# A minibinder at the surface of a PaaI family thioesterase

A tryptophan on a helix is the landmark of this site, with a methionine, a histidine and a glycine-rich stretch for neighbours. The target is a PaaI family thioesterase from Nitratireductor sp., and the binder is a helical miniprotein of 66 residues. Every structure and outcome here is computed, and none is measured at the bench.

Target sequence: MKNSLEGAAFKIPDTPMRRWLQFDATEQPDVFRMTFDDRHIGNPFIRALHGGVVGSMVEMSAEMLVRSLAQPGQSVELVSSAIDYIRVTKDVDLFARPALVRQGRRLVFAEVWCWQDSEELPVARGNCTIRIF

Starting binder: MQTFPKRAVLRVLRFAPPSRQRKARKAVDAMGKDRFTLDEALELMREFEVDLTDQEILEFLEELSQ

Predicted starting complex, target first:
Amino acid sequence: MKNSLEGAAFKIPDTPMRRWLQFDATEQPDVFRMTFDDRHIGNPFIRALHGGVVGSMVEMSAEMLVRSLAQPGQSVELVSSAIDYIRVTKDVDLFARPALVRQGRRLVFAEVWCWQDSEELPVARGNCTIRIF
Amino acid sequence: MQTFPKRAVLRVLRFAPPSRQRKARKAVDAMGKDRFTLDEALELMREFEVDLTDQEILEFLEELSQ
Repeated sequence: MKNSLEGAAFKIPDTPMRRWLQFDATEQPDVFRMTFDDRHIGNPFIRALHGGVVGSMVEMSAEMLVRSLAQPGQSVELVSSAIDYIRVTKDVDLFARPALVRQGRRLVFAEVWCWQDSEELPVARGNCTIRIF
Repeated sequence: MQTFPKRAVLRVLRFAPPSRQRKARKAVDAMGKDRFTLDEALELMREFEVDLTDQEILEFLEELSQ
């Protein structure tokens, strides 16, 4: 997410999902953060996050990476995603780092790692296929 | 009548309990439809116990359909 973010102020779209997740950029240009709120809890016994929260963090983070690669006027569309849940999540902030795996002419393949306590102890990993058109 | 693409419905269905998500995907696939009305989507969300209000579901479906 380097050159597109440097050219002009990068803005995450102000959408219902962004507001609900409390999804924002961090000081690191390739790291995104969900600020925890009780609404994000899916399992109240262990206070683990909804799978939808983790899935949306993966997908939205990948979409932001691909939007940073797209040219003005191009659209970005998530084609598919696959998410592996690695560790039980907790009732704290969630971080995600998307990375480019391969960029073709119209398809981008991104990988996303999610963590809470430490990036060395990820809670989830996802792969996204995203179309630029 | 407002309709939503299958991919948007599937993304919102991830807010179902983990034990329901495979069944939810299978049910959506079995309907053989590429687009769903709001009533159809809300019925699926209720059947699979999606933990969102109807207003949140509508807003997310609208966003994800763009």

That tryptophan is target W20, and binder F15, L52, E56 and F60 gather around it. Binder helix 4 runs past target T15, P16 and M17, while helix 1 offers arginines to the target's glutamates. Each design is compared with the parent sequence, the best so far, and its mutations carry forward only if it becomes the new parent.

## Helix 4 and the region around binder F15

We begin with binder E63->D. The glutamate lies against target T15, P16 and M17, hydrogen bonding to T15 and the backbone of M17. The binder bearing aspartate is predicted to stick less well than the parent. D63 still touches target T15 and P16 but makes neither hydrogen bond. Since the charge is unchanged, the likely problem is shorter reach.

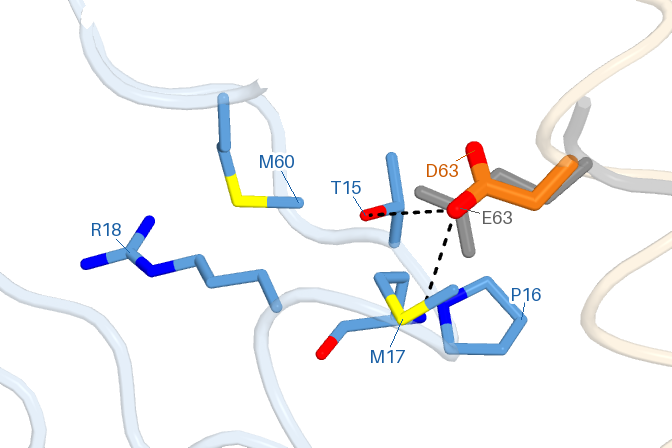
Binder E63->D beside target T15, P16 and M17, with the old side chain gray, the new one orange and target residues blue. Only one of the repeated predictions is pictured each time, with dashes for its possible hydrogen bonds; the text counts only contacts that most of the models share.

Binder F15->M replaces a loop phenylalanine nestled among target W20, H50, G52 and V53. It is likely a large setback. The binder cannot be placed with confidence, so there are no new contacts to read. Methionine is hydrophobic too, but a flexible chain may be a poor substitute for a flat ring here.

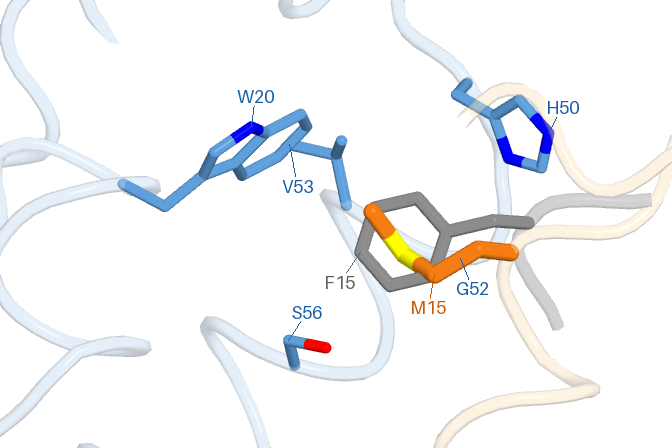
Binder F15->M among target W20, H50, G52 and V53.

Binder P18->Q changes a helix 2 residue that has no lasting contact with the target. Predicted binding improves, and Q18 joins the parent sequence. The glutamine finds no steady partner either, so the contacts do not explain the gain. Removing proline may let the nearby backbone settle differently.

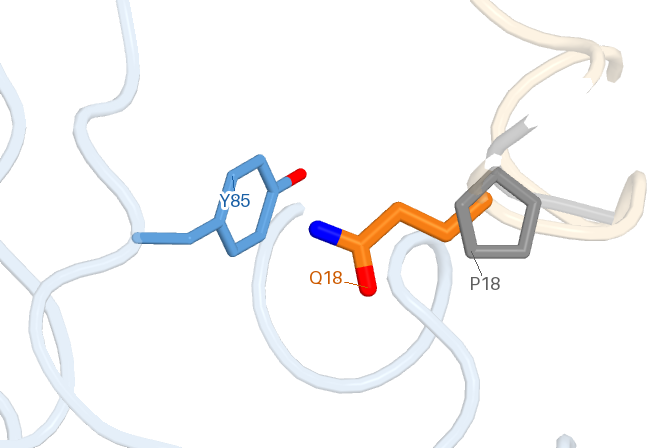
Binder P18->Q near target Y85.

## The acidic patch and the surroundings of target W20

The next design pairs binder R11->H with E63->I. R11 rests on target E59 and L78 and forms salt bridges with target E59 and E63, while binder E63 hydrogen bonds to target T15 and M17. As a result of the pair, much predicted affinity is lost. No reliable pose emerges. Both mutations remove charged groups that had polar partners, and either could be responsible.

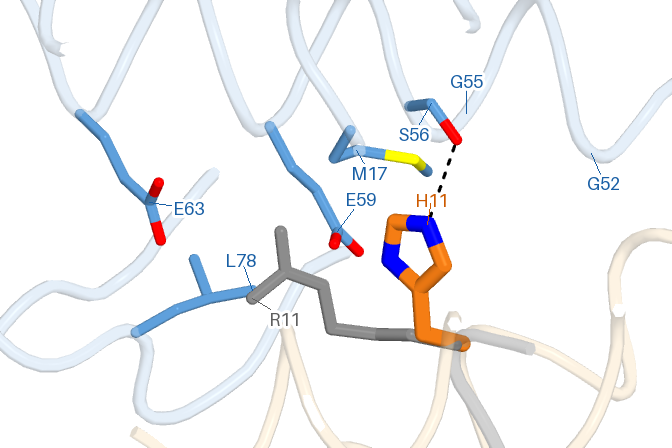
Binder R11->H near target E59, E63 and L78.

Binder L52->W and E63->S alter a loop leucine touching target W20 and the glutamate bonded to target T15 and M17. This is probably a much worse binder. W52 still meets target W20, but S63 only touches target P16. Binder D51 also lets go of target H50, and binder E56 loses its hydrogen bond to W20. Gains in packing by binder R14 and F15 apparently cannot repay these polar losses.

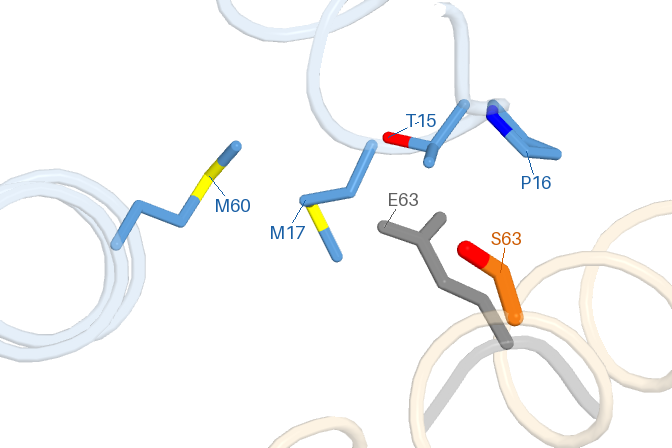
Binder E63->S beside target T15, P16 and M17.

Binder R11->Y and F15->Y put tyrosines in place of the arginine at the target's acidic patch and the ring against target W20, G52 and V53. This binder is expected to hold far more weakly than the parent. Y11 touches target M17, S56 and E59, both tyrosines hydrogen bond to target S56, and Y15 also bonds to the backbone of target G52. However, the pose shifts, and the salt bridges from binder R11 and R7 are gone. New hydrogen bonds need not make up for lost charge pairing.

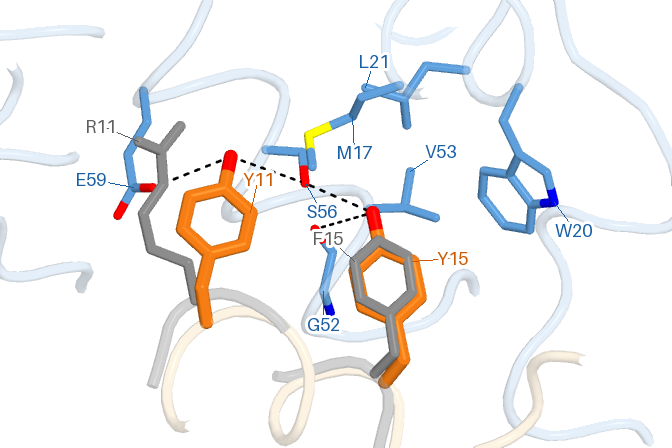
Binder F15->Y and R11->Y with target M17, W20, G52, S56 and E59.

In helix 4, binder E56->L and E63->K replace glutamates that hydrogen bond to the target, the former at W20 and the latter at T15 and M17. The pair is likely a major step back. The binder's placement becomes uncertain, plausibly because neither new side chain can accept a hydrogen bond.

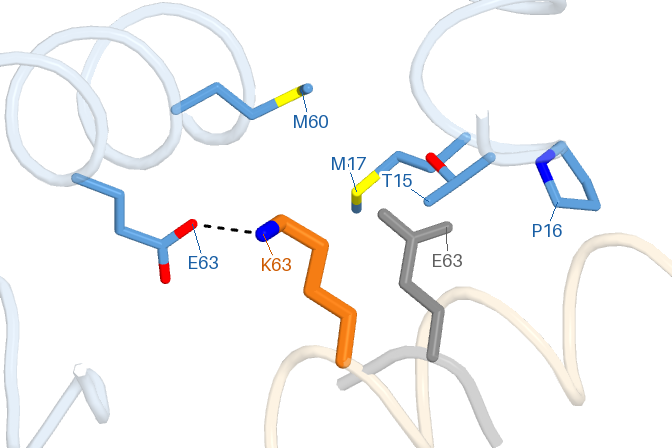
Binder E63->K near target T15, P16 and M17.

Binder L52->H changes only the leucine leaning on target W20. Modelled binding falls sharply. Histidine still touches W20, but binder E56 no longer rests on that ring and binder D51 loses target H50. The D51 contact also vanishes in the design carrying W52, which suggests that leucine fits this corner in a way neither ring does.

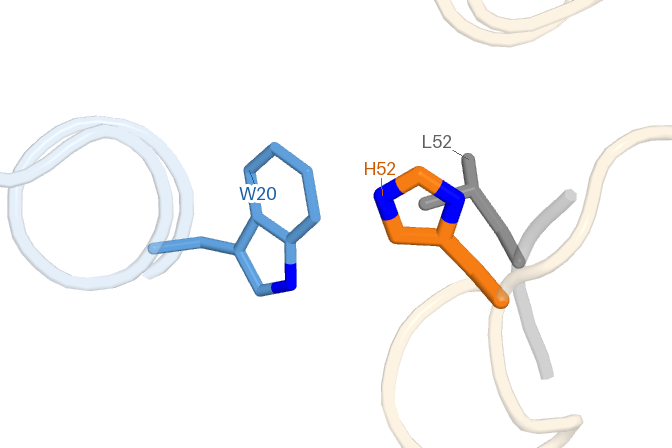
Binder L52->H against target W20.

## Target H50 and the neighbouring hydrophobic patch

Binder D51->G removes a loop side chain that touches and hydrogen bonds to target H50. Predicted affinity is lost. Glycine only grazes the histidine, so in this parent the cost may come from the missing bond or a looser loop.

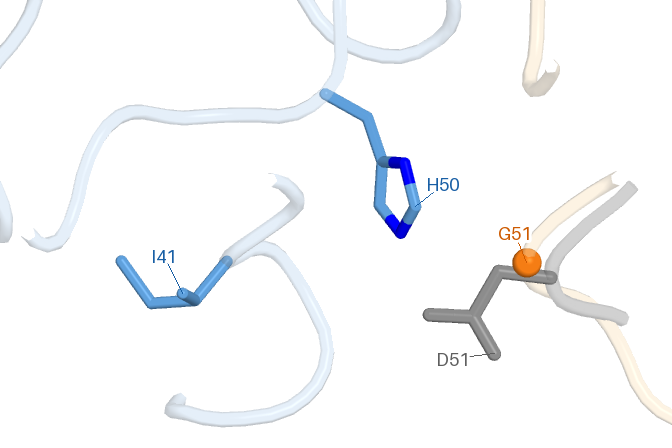
Binder D51->G near target I41 and H50.

Binder F15->D and E63->P replace the ring on target W20, G52 and V53 and the glutamate at target T15 and M17. The result is probably a far poorer binder, and it has no trustworthy pose. Either a charge in a hydrophobic niche or a proline within helix 4 could account for that.

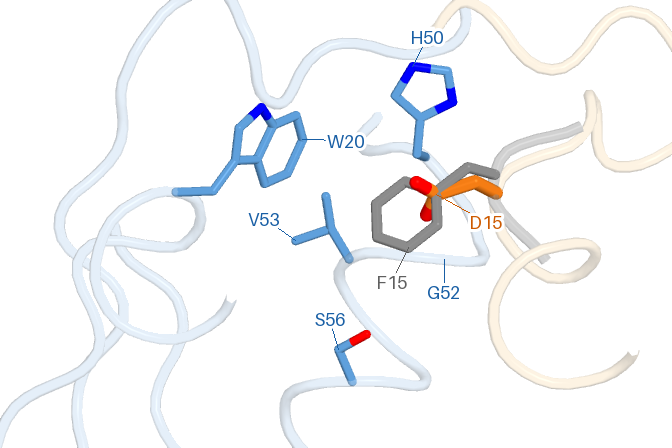
Binder F15->D, overlaid on the parent's pose, among target W20, H50, G52 and V53.

## Helix 1 and the binder's phenylalanines

Binder R11->L comes with F60->Y. The arginine pairs with target E59 and E63, and F60, in helix 4, covers target P16, M17 and W20. The binder bearing both is predicted to stick far less well than the parent. Its position is unresolved. Leucine cannot form salt bridges and tyrosine brings a hydroxyl to a greasy surface, but this design cannot separate the two effects.

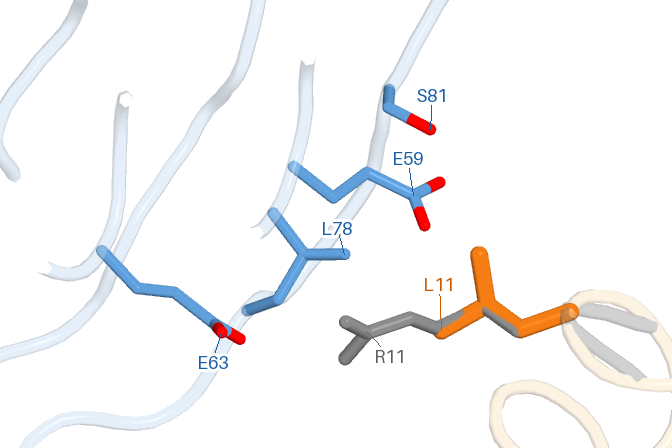
Binder R11->L, overlaid on the parent's pose, near target E59, E63 and L78.

Binder R11->K and F15->L change the side chains facing the target's glutamates and W20, respectively, while keeping their chemical classes. Together they are likely a large setback. K11 only brushes target E59, E63 and L78. L15 touches target W20 and G52 and bonds through its backbone to H50, but misses V53. Hydrogen bonds from binder R14 to target S81 and from binder D51 to target H50 also go. Charge and hydrophobicity seem insufficient without matching reach and shape.

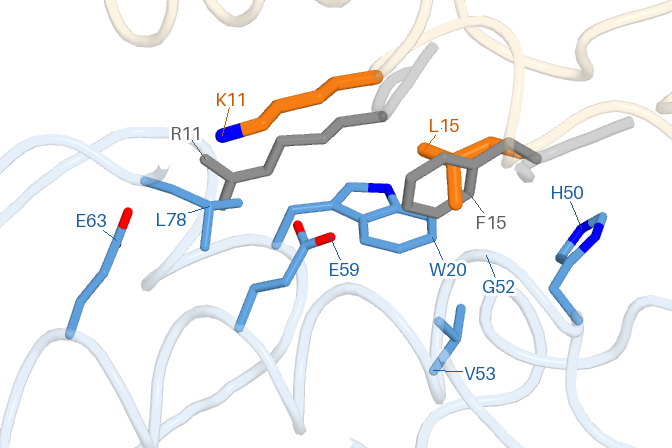
Binder F15->L and R11->K with target W20, G52, V53, E59, E63 and L78.

Binder R7->I removes a helix 1 salt bridge to target E77, while F60->Y revisits the ring over target P16, M17 and W20. Predicted binding is reduced. I7 settles against target L78 and V79, and Y60 keeps the old ring's partners, but binder F15 slips off target V53 and binder E56 packs less against W20. Tyrosine at 60 is thus compatible with a defined pose, which hints that R11->L contributes to the heavier loss in the other Y60 design.

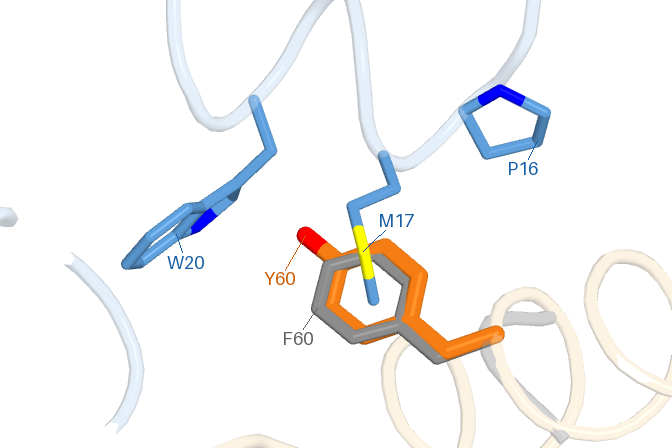
Binder F60->Y over target P16, M17 and W20.

## The target's glycine-rich stretch

Binder A16->V, in the loop, and Q21->M, in helix 2, change residues with no consistent target partner. Predicted affinity is gained, and both enter the parent sequence. The V16 backbone hydrogen bonds to target H50 and to the backbone of target G51, while M21 lies on target G51 and Y85. Binder F15 adds a backbone bond to H50, although binder R11 gives up its salt bridge to target E63. Glycines leave the target's main chain accessible, and the pair probably helps the loop lie close against it. Neither mutation can be credited alone.

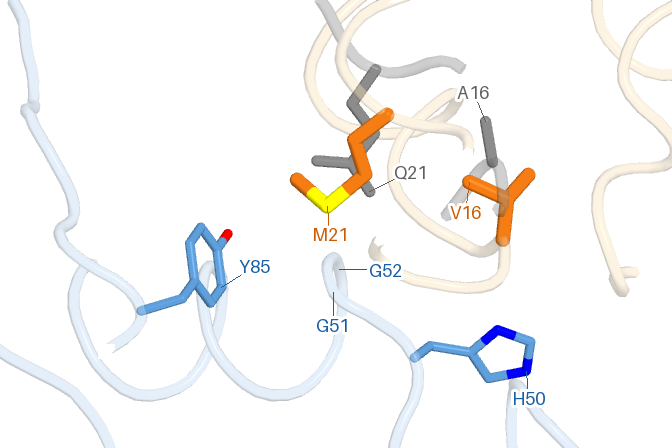
Binder Q21->M and A16->V beside target H50, G51, G52 and Y85.

Binder R14->V is paired with E63->R. R14, in helix 1, makes a main-chain hydrogen bond with target G52, touches G55 and forms a salt bridge with target E59; binder E63 still holds target T15 and M17. This is probably a much weaker binder, and no dependable pose is found. Losing the salt bridge and reversing the charge in helix 4 are both plausible causes.

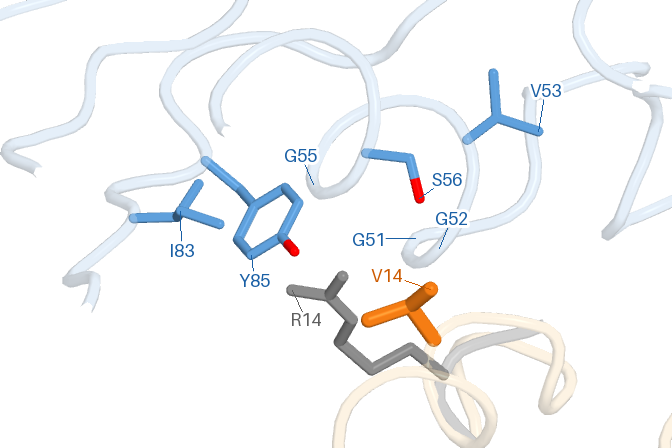
Binder R14->V, overlaid on the parent's pose, near target G52, G55 and I83.

Binder R7->Y and R14->A replace one arginine that now only skims target E77, L78 and V79, and another engaged with target G52, G55 and E59. This binder is expected to hold far less well than the parent. Y7 finds no regular partner. A14 keeps the main-chain bond to G52 but loses the other contacts. Since R7 was barely engaged, the R14 side chain looks the likelier loss, though it is not tested alone.

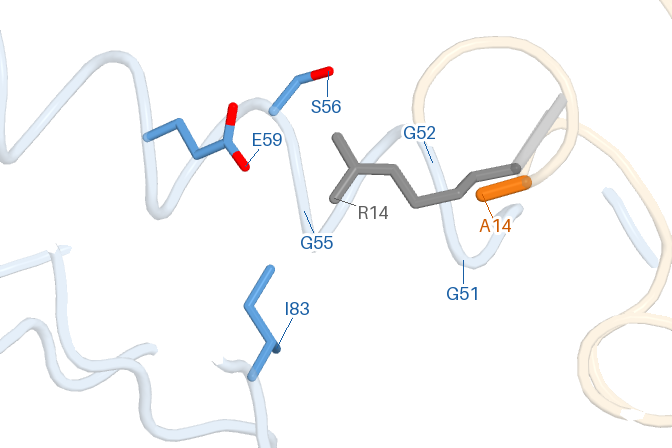
Binder R14->A near target G52, G55 and E59.

## The target's loop at G42, N43 and H50

Binder P17->E replaces a loop proline resting on target G42. It is likely a setback. The glutamate instead touches and hydrogen bonds to target N43. Proline's rigidity and fit, right beside the backbone bonds of binder F15 and V16, may be worth more than that new bond.

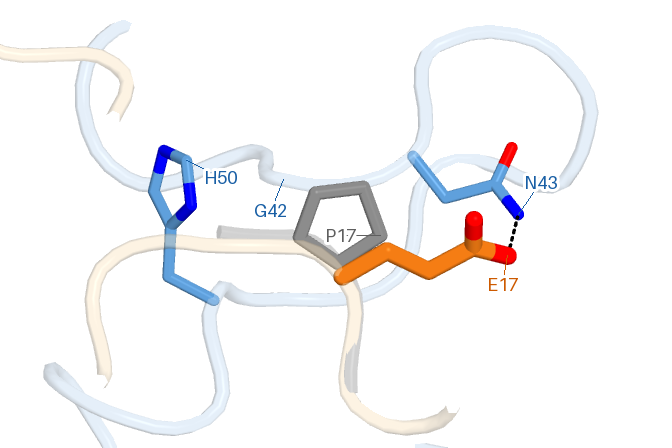
Binder P17->E beside target G42, N43 and H50.

Binder E47->K changes a helix 3 residue without steady target contact, and D51->G again removes the aspartate bonded to target H50. Predicted binding improves, and both mutations are kept. K47 has no lasting partner and binder G51 merely grazes target W20 and H50, but binder P17 gains contact with target N43, and binder L64 with target M17. The mutated residues' own contacts do not explain the gain. D51->G alone is unfavourable in an earlier parent, so the difference may lie with K47 or with the V16 and M21 acquired since.

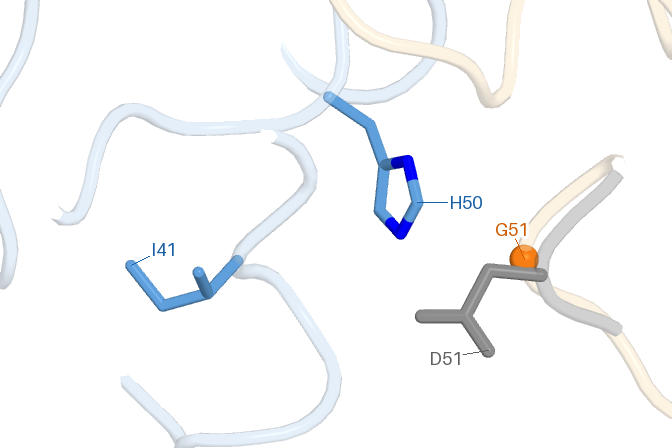
Binder D51->G with target I41 and H50.

## The whole interface

The best design carries binder A16->V, P18->Q, Q21->M, E47->K and D51->G. It is predicted to bind far better than the start, with a confidently modelled interface.

Final binder: MQTFPKRAVLRVLRFVPQSRMRKARKAVDAMGKDRFTLDEALELMRKFEVGLTDQEILEFLEELSQ

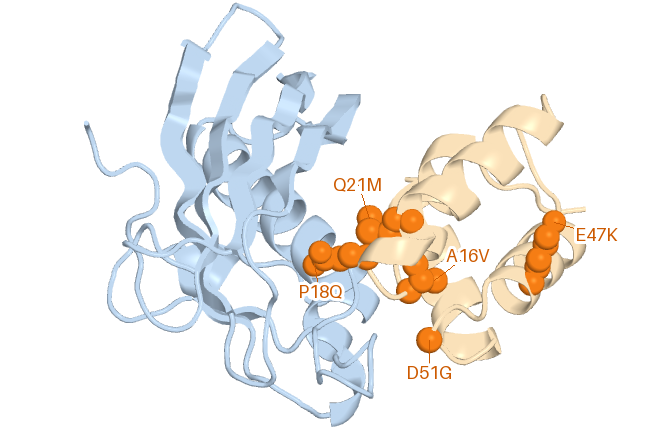
The final complex, with the target pale blue, the binder pale orange and side chains that differ from the start as orange spheres.

The predictions favor a hydrophobic centre around target W20 and M17, supplied by phenylalanines at binder positions 15 and 60 and leucine at 52. Long charged side chains flank it: binder R11 and R14 pair with target E59, binder E56 hydrogen bonds to target W20, and binder E63 reaches target T15 and the M17 backbone. Single mutations support F15, L52 and E63, while the case for the others rests on contacts and paired mutations.

Along target H50 and G51, the predictions favor a close-lying loop that bonds through its backbone, with valine at binder position 16, proline at 17, and Q18 and M21 against target Y85. They disfavor shortening the charged side chains at 11, 14 and 63, replacing F15, putting a ring at 52, or trading established contacts for a new hydrogen bond. Every predicted gain includes a mutation at a position with no steady target contact, so the favored approach is to keep the centre and explore its margins.